Designing a minibinder for a flavodoxin-like fold protein

The target is a flavodoxin-like fold domain-containing protein from Actinomycetaceae.

Target sequence: MTTKNTSKKTGERTLIVYAHPYDGSFNHAVLEAATSALDKANRPYNVIDLYADGFDPRYTAEELALFSEGGTLDPLVSHYQKLIEGASRIIFICPIWWSDVPAIVKGFVDKVMKQTWAYHATASGVKGHLTHIQQVLVLTTSTSPTWYLRRFCGNYVGSVFLGAAIKQLGMRGRSWVNFGTVGKASRGQHKKHLKRVARLVAK

Starting binder: NFLKFGESEEDVYYFMEEMTRFLRSTLATTTNPEVRAASEEMLRHLADGDLRSALEVFGRNRDKYSEAIQHYFYKGSSIFAQ

In silico complex, binder last:
């Protein structure tokens, strides 16, 4: 894992959660565009590279037994929690696989967002604790068009990942930007998206 | 319910751009007259800036687009390189 601390804005730090196993992917190009934009803007950030870290998305019974008290036996979970505590926003970068985020991103939420640490139960549901996260931006790519994912494939990232799970953690400013039809888009359209990523990240 | 979470004027612009590319690819390859007619109707709505109507036309004809979807999503695409 890599930490770059080039601060221009006191009290603001971006946490990037990146998940793609192949450095030659367009998702890696999105990561490079995001980090370059943060560097250019002198904004501090950290990068979690889930695949490079060897993050295991699975619970064992022993890890699950610690859920309610907010504990963990996984040193990556402890490290990720500290990075979230120090961040004011989170940017997820990953592909869309089967209309949703990849399993490793779901596992990040499963294992990191422990009860007590991330939220507590109420009579009517949950109360999130991560209210210091003022923006959550999900940057994805897909083979299907974005309008198709949102209207005809259940809008899982919008409705479930962001609209239920992330919302219940108390995180705010939630948005999803997807680059659809990644295999059919022109080089110019790929570059246009990378410029869009840079702009969204530097905001 | 569409346009949930993060919908902006810029998002609508990119949705319409993606849809136009899909429809032009579909019109270049389809032999189905119902798909052709629906795709042409969708393009007319997009020319008017009316994404909602274009989405409604697609929804009414979705079952007819399986070949276009297979061609556009899978042929020549690599999940590895994504």
């Amino acid at each position: 894992m890599t930490t770059k601390n080039t601060s221009k804005k006191t009290g603001e730090r971006t946490l990037i959660v990146y998940a793609h196993p192949y450095d030659g992917s367009f998702n890696h190009a999105v990561l490079e565009a995001a980090t370059s934009a943060l560097d250019k803007a002198n904004r501090p950030y950290n990068v979690i590279d889930l695949y490079a870290d060897g993050f295991d998305p699975r619970y064992t019974a022993e890890e699950l037994a610690l859920f309610s008290e907010g504990g963990t036996l996984d040193p990556l979970v402890s490290h990720y929690q500290k990075l979230i505590e120090g961040a004011s926003r989170i940017i997820f970068i990953c592909p869309i696989w089967w209309s949703d985020v990849p399993a490793i991103v779901k596992g990040f939420v499963d294992k990191v967002m422990k009860q007590t640490w991330a939220y507590h139960a109420t009579a009517s549901g949950v109360k999130g604790h991560l209210t210091h996260i003022q923006q959550v931006l999900v940057l994805t790519t897909s083979t299907s068009p974005t309008w198709y994912l949102r209207r005809f494939c259940g809008n899982y990232v919008g409705s479930v990942f962001l609209g239920a799970a992330i919302k219940q953690l108390g995180m705010r400013g939630r948005s999803w930007v997807n680059f659809g039809t990644v295999g059919k888009a022109s080089r110019g359209q790929h570059k246009k998206h990378l410029k869009r990523v840079a702009r969204l990240v530097a905001k | 319910n569409f346009l949930k979470f993060g919908e902006s004027e810029e998002d609508v612009y990119y949705f319409m751009e993606e849809m136009t590319r899909f429809l032009r690819s579909t019109l270049a390859t389809t032999t189905n007259p119902e798909v052709r007619a629906a795709s042409e109707e969708m393009l007319r709505h997009l020319a008017d800036g009316d994404l909602r109507s274009a989405l409604e036309v697609f929804g009414r004809n979705r079952d007819k687009y399986s070949e276009a979807i297979q061609h556009y999503f899978y042929k020549g695409s690599s999940i590895f390189a994504q």

All structures and binding effects here are computed, not measured.

1. Would K4L, E10K and H71E together be a gain or a loss for binding? A large predicted loss, so the starting binder remains the working design. The variant finds no reliable placement. Binder E10 normally forms salt bridges with target R196 and R199, which would probably repel lysine, although the three effects cannot be separated.

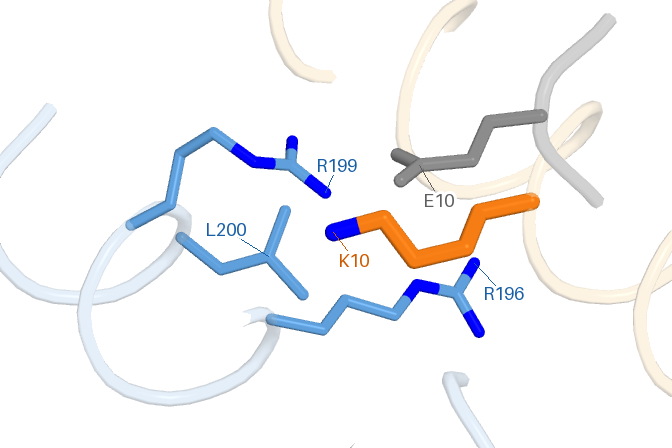
E10K beside target R196, R199 and L200, with the old side chain gray, the new one orange and target residues blue. Only one of the repeated predictions is pictured each time, with dashes for its possible hydrogen bonds; the text follows the consensus of the predictions, so the two can differ.

2. Do F58Q, Y72R and K75E favour or disfavour binding? They strongly disfavour it in the prediction. Binder position 58 loses target Y148, and position 72 gives up its packing against target T181 and K184. A new salt bridge from E75 to target K184 apparently cannot make up for the missing aromatic rings.

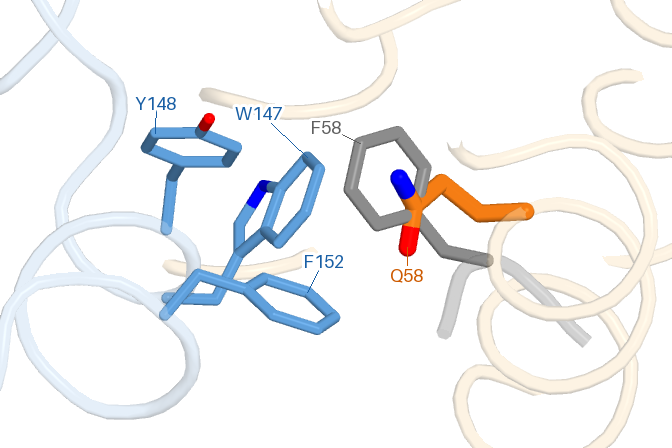
F58Q with target W147, Y148 and F152.

3. How does F58Y alter the interaction? The predicted interaction is diminished. Tyrosine lies against target W147, Y148 and F152 just as phenylalanine does, so the contacts offer no explanation. Perhaps its hydroxyl is costly to bury among these rings.

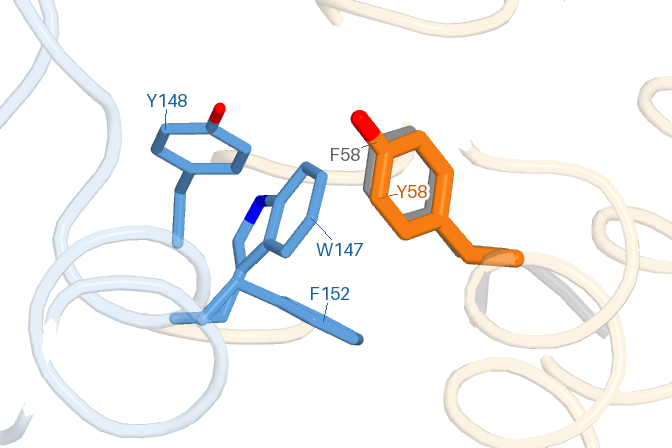
F58Y with target W147, Y148 and F152.

4. What would you expect from F5R? Expect roughly unchanged binding, and the replacement is not kept. Phenylalanine only grazes target R150 and S159, whereas arginine hydrogen-bonds to S159. Losses elsewhere, including the bond from binder R21 to target Q189, may cancel that benefit.

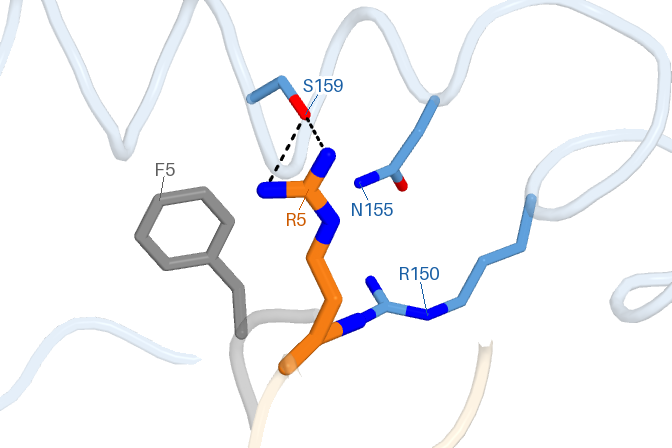
F5R with target R150, N155 and S159.

5. Are F2D, F58T and Q82M a gain or a loss? A large computed loss, with the binder shifting position. T58 loses the target's aromatic patch. Methionine cannot reproduce Q82's side-chain hydrogen bonds to target T141, and the backbone bonds to target F26 and N27 also vanish. Either change could be responsible, while position 2 merely brushes target R151 before and after.

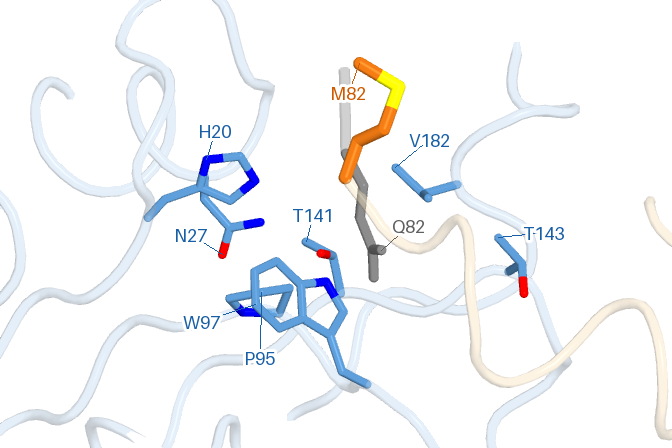
Q82M with target H20, N27, P95, T141 and V182.

6. Does F5P favour or disfavour binding? It favours predicted binding and enters the working design. Proline has no lasting target contact, but binder K4 gains a hydrogen bond to the backbone of target R150, and binder D11 a salt bridge to its side chain. Proline restricts backbone motion, so it may help by shaping the loop.

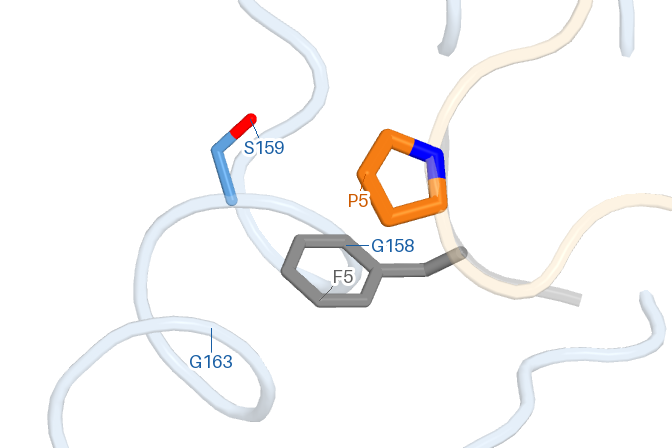
F5P with target G158, S159 and G163.

7. What does F80L do to the interaction? The modelled interaction is greatly diminished. Leucine still rests against target Y22, yet binder D11 loses its bridge to target R150, and binder R62 its hydrogen bonds to target Y148 and F152. The local contact does not explain these distant losses.

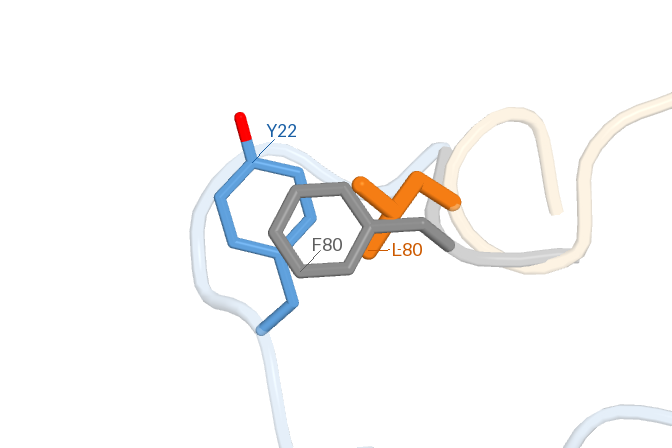
F80L with target Y22.

8. What should we expect from M19Y, I69V and A81H? Expect much weaker binding, with no trustworthy bound arrangement. Beforehand, M19 and I69 lie against target W147 and Y148 respectively, and A81 shares a backbone hydrogen bond with target F26. Altered side-chain size could upset any of these sites.

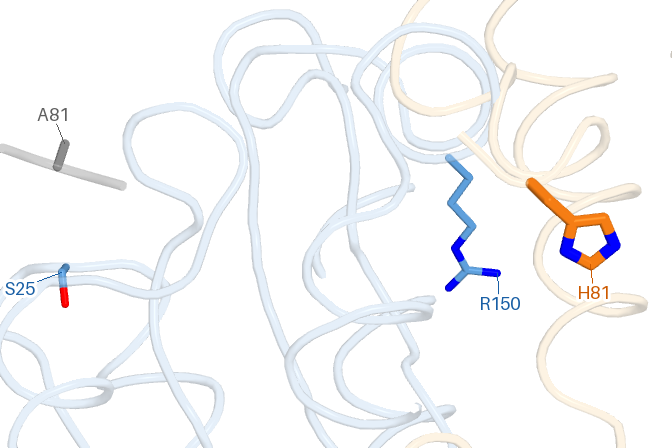
A81H with target S25 and R150.

9. Would E7D, E10W and A81Y bring a gain or a loss? A large predicted loss, again without a dependable placement. Tryptophan cannot keep E10's salt bridge to target R196, aspartate shortens E7's reach toward target R150 and R151, and tyrosine adds bulk where A81 bonds to target F26. Each is a possible cause.

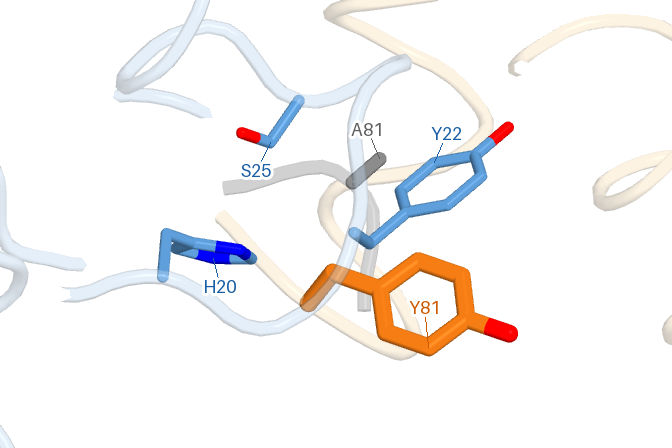
A81Y with target H20, Y22 and S25.

10. Do I79L, F80M and A81K favour or disfavour binding? They are predicted to do neither, and none is kept. Position 79 trades packing against target W97 for a backbone hydrogen bond to target H20, and M80 still meets target Y22. K81 retains the bond to target F26, which uses only backbone atoms.

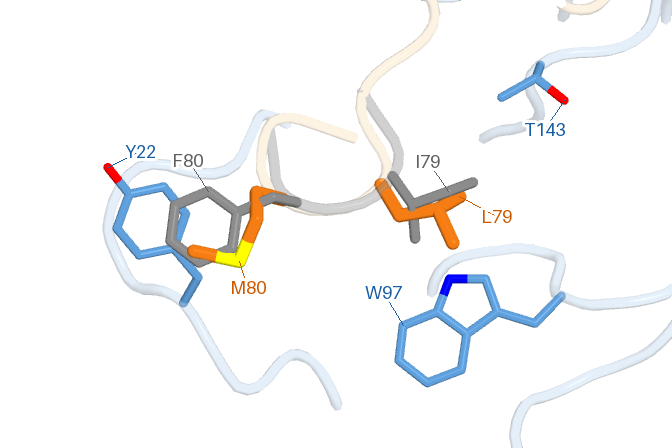
I79L and F80M with target Y22, W97 and T143.

11. How do E17S, R62G and Y74Q change the interaction? The computed interaction is greatly diminished. Glycine removes R62's hydrogen bonds to target Y148 and F152, and glutamine drops Y74's bond to target S144. These seem likelier causes than losing E17's marginal contacts, though glycine may also loosen the helix.

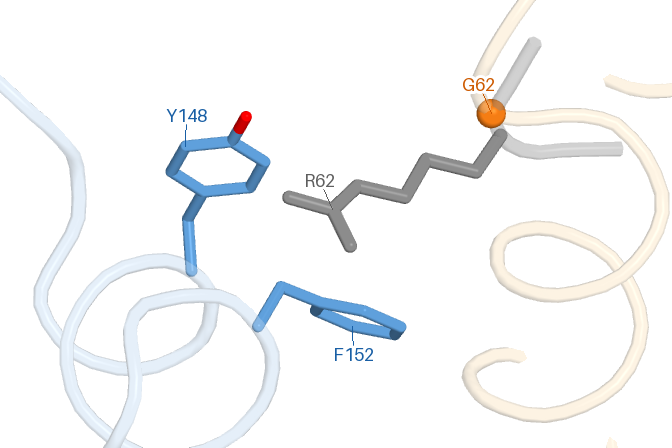
R62G with target Y148 and F152.

12. What would you expect of E18D, R21I and S77D? Much weaker binding is expected. The shorter D18 keeps a hydrogen bond to the side chain of target T146 but loses those to the backbone of T146 and G180. I21 cannot replace arginine's bond to target T181, and D77 loses touch with target T143. Reach probably matters here, but no replacement is isolated.

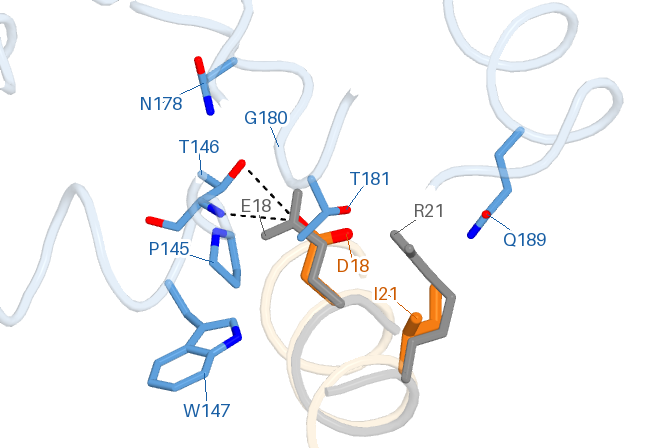
E18D and R21I with target T146, G180, T181 and Q189.

13. Is H71D a gain or a loss? A loss in predicted binding. Histidine only skims target K184 in the working design, while aspartate makes a backbone hydrogen bond to it. However, binder K4 and R21 lose their bonds to target R150 and T181, which may outweigh it.

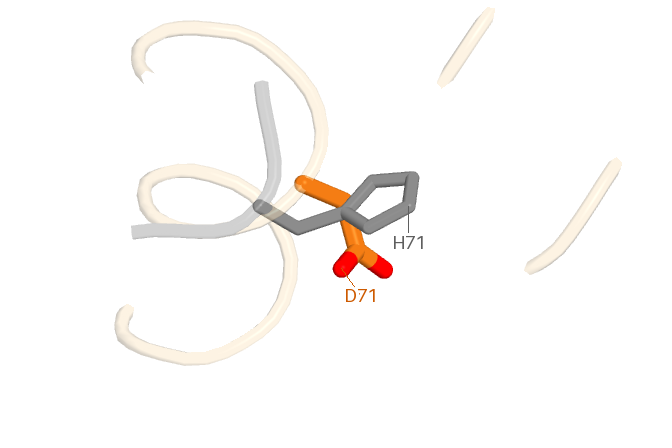
H71D, with no target residue near enough to draw.

14. Does G59Y favour or disfavour binding? It strongly disfavours modelled binding. Tyrosine presses against target F152, which glycine hardly reaches, but binder L55 leaves target W147, and binder K4 and R21 lose hydrogen bonds. The added bulk may disturb the surrounding fit.

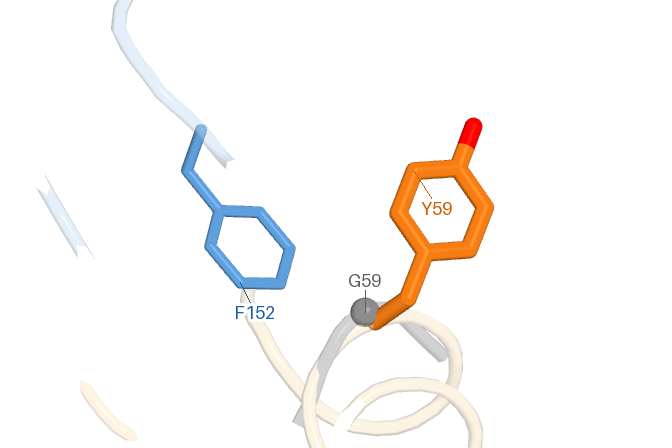
G59Y with target F152.

15. How do F15S, L51F and F80L alter the interaction? The predicted interaction is enhanced, and all three join the working design. Serine gives up F15's packing against target T146, W147, R150 and R151, while F51 newly reaches W147. Binder P5 and G6 gain backbone hydrogen bonds to target N155 and W176, perhaps because serine leaves the loop room. L80 stays against target Y22. Since F80L alone fares badly, the benefit presumably depends on one or both companions.

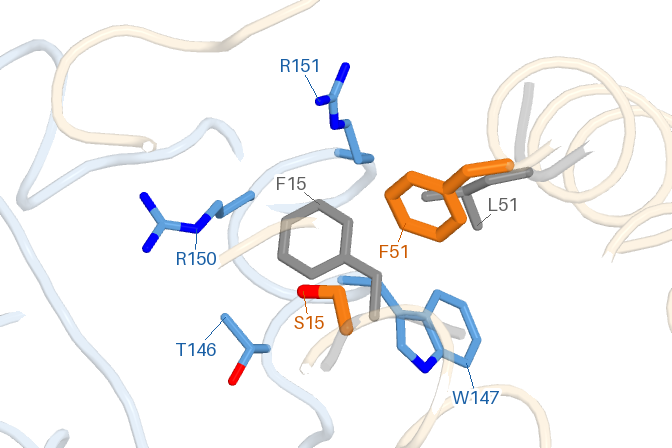
F15S and L51F with target T146, W147, R150 and R151.

16. What would you expect with F22K? Expect far weaker binding, with no convincing placement on the target. F22 lies against target W147, and a flexible, charged lysine is probably a poor partner for that broad, mostly nonpolar ring.

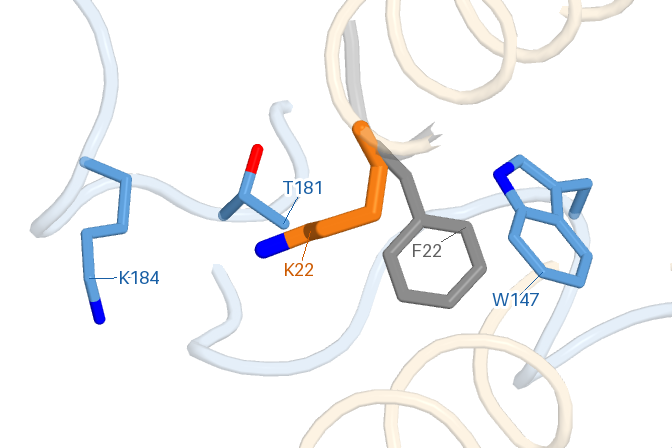
F22K with target W147, T181 and K184.

17. Would E7D alone be a gain or a loss? A predicted loss. Glutamate forms salt bridges with target R150 and R151, whereas aspartate keeps only R150. Binder F2 and K4 also lose contacts with target R151. With charge unchanged, shorter reach is the likely cause.

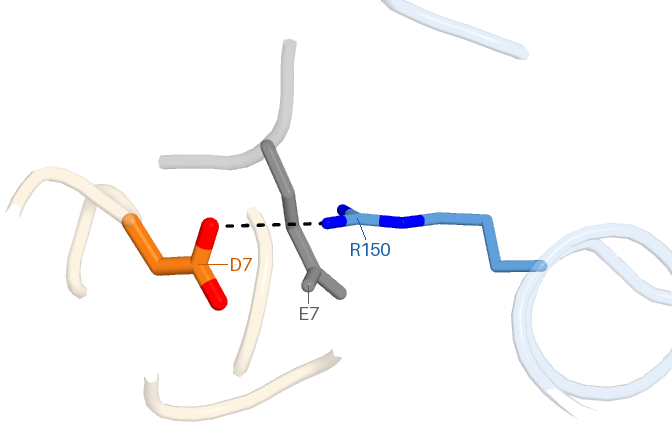
E7D with target R150.

18. Does R62Y favour or disfavour binding? Neither, by the prediction, so arginine stays. Tyrosine preserves the hydrogen bond and packing with target Y148, which may suffice even though it loses target F152 and binder I69 slips off Y148.

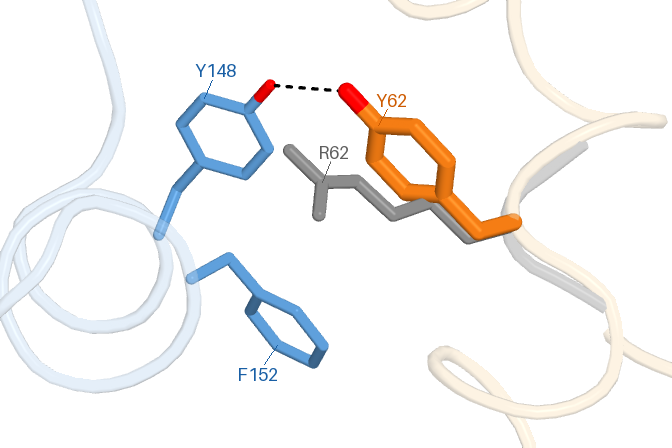
R62Y with target Y148 and F152.

The best design carries F5P, F15S, L51F and F80L, and is predicted to bind far better than the start: NFLKPGESEEDVYYSMEEMTRFLRSTLATTTNPEVRAASEEMLRHLADGDFRSALEVFGRNRDKYSEAIQHYFYKGSSILAQ

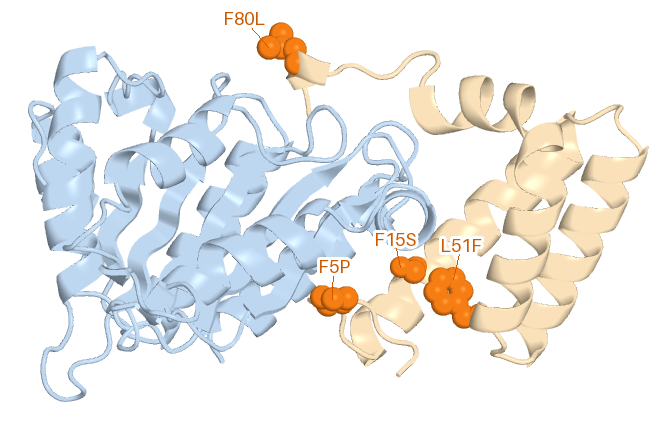
The final complex, with the target pale blue, the binder pale orange and side chains that differ from the start as orange spheres.

What, then, does this target want? The predictions favour hydrophobic side chains around target W147, Y148 and F152, supplied by binder M19, F22, F51, L55, F58 and F73. At binder position 62, either arginine or tyrosine provides a hydrogen bond to target Y148.

They also favour acidic binder residues at 7, 10 and 11, facing target R150, R151, R196 and R199. Glutamate's length is preferred at 7, and probably at 18, where it reaches the target's backbone. Proline suits binder position 5, while binder Y72 holds target K184 and the tail's A81 and Q82 bond to target F26 and N27.

In the binder, the predictions argue against lysine at 22, tyrosine at 58 or 59 and aspartate at 71, and less certainly against removing the acid at 10. Leucine at 80 is supported only alongside S15 and F51, so those three are best carried together.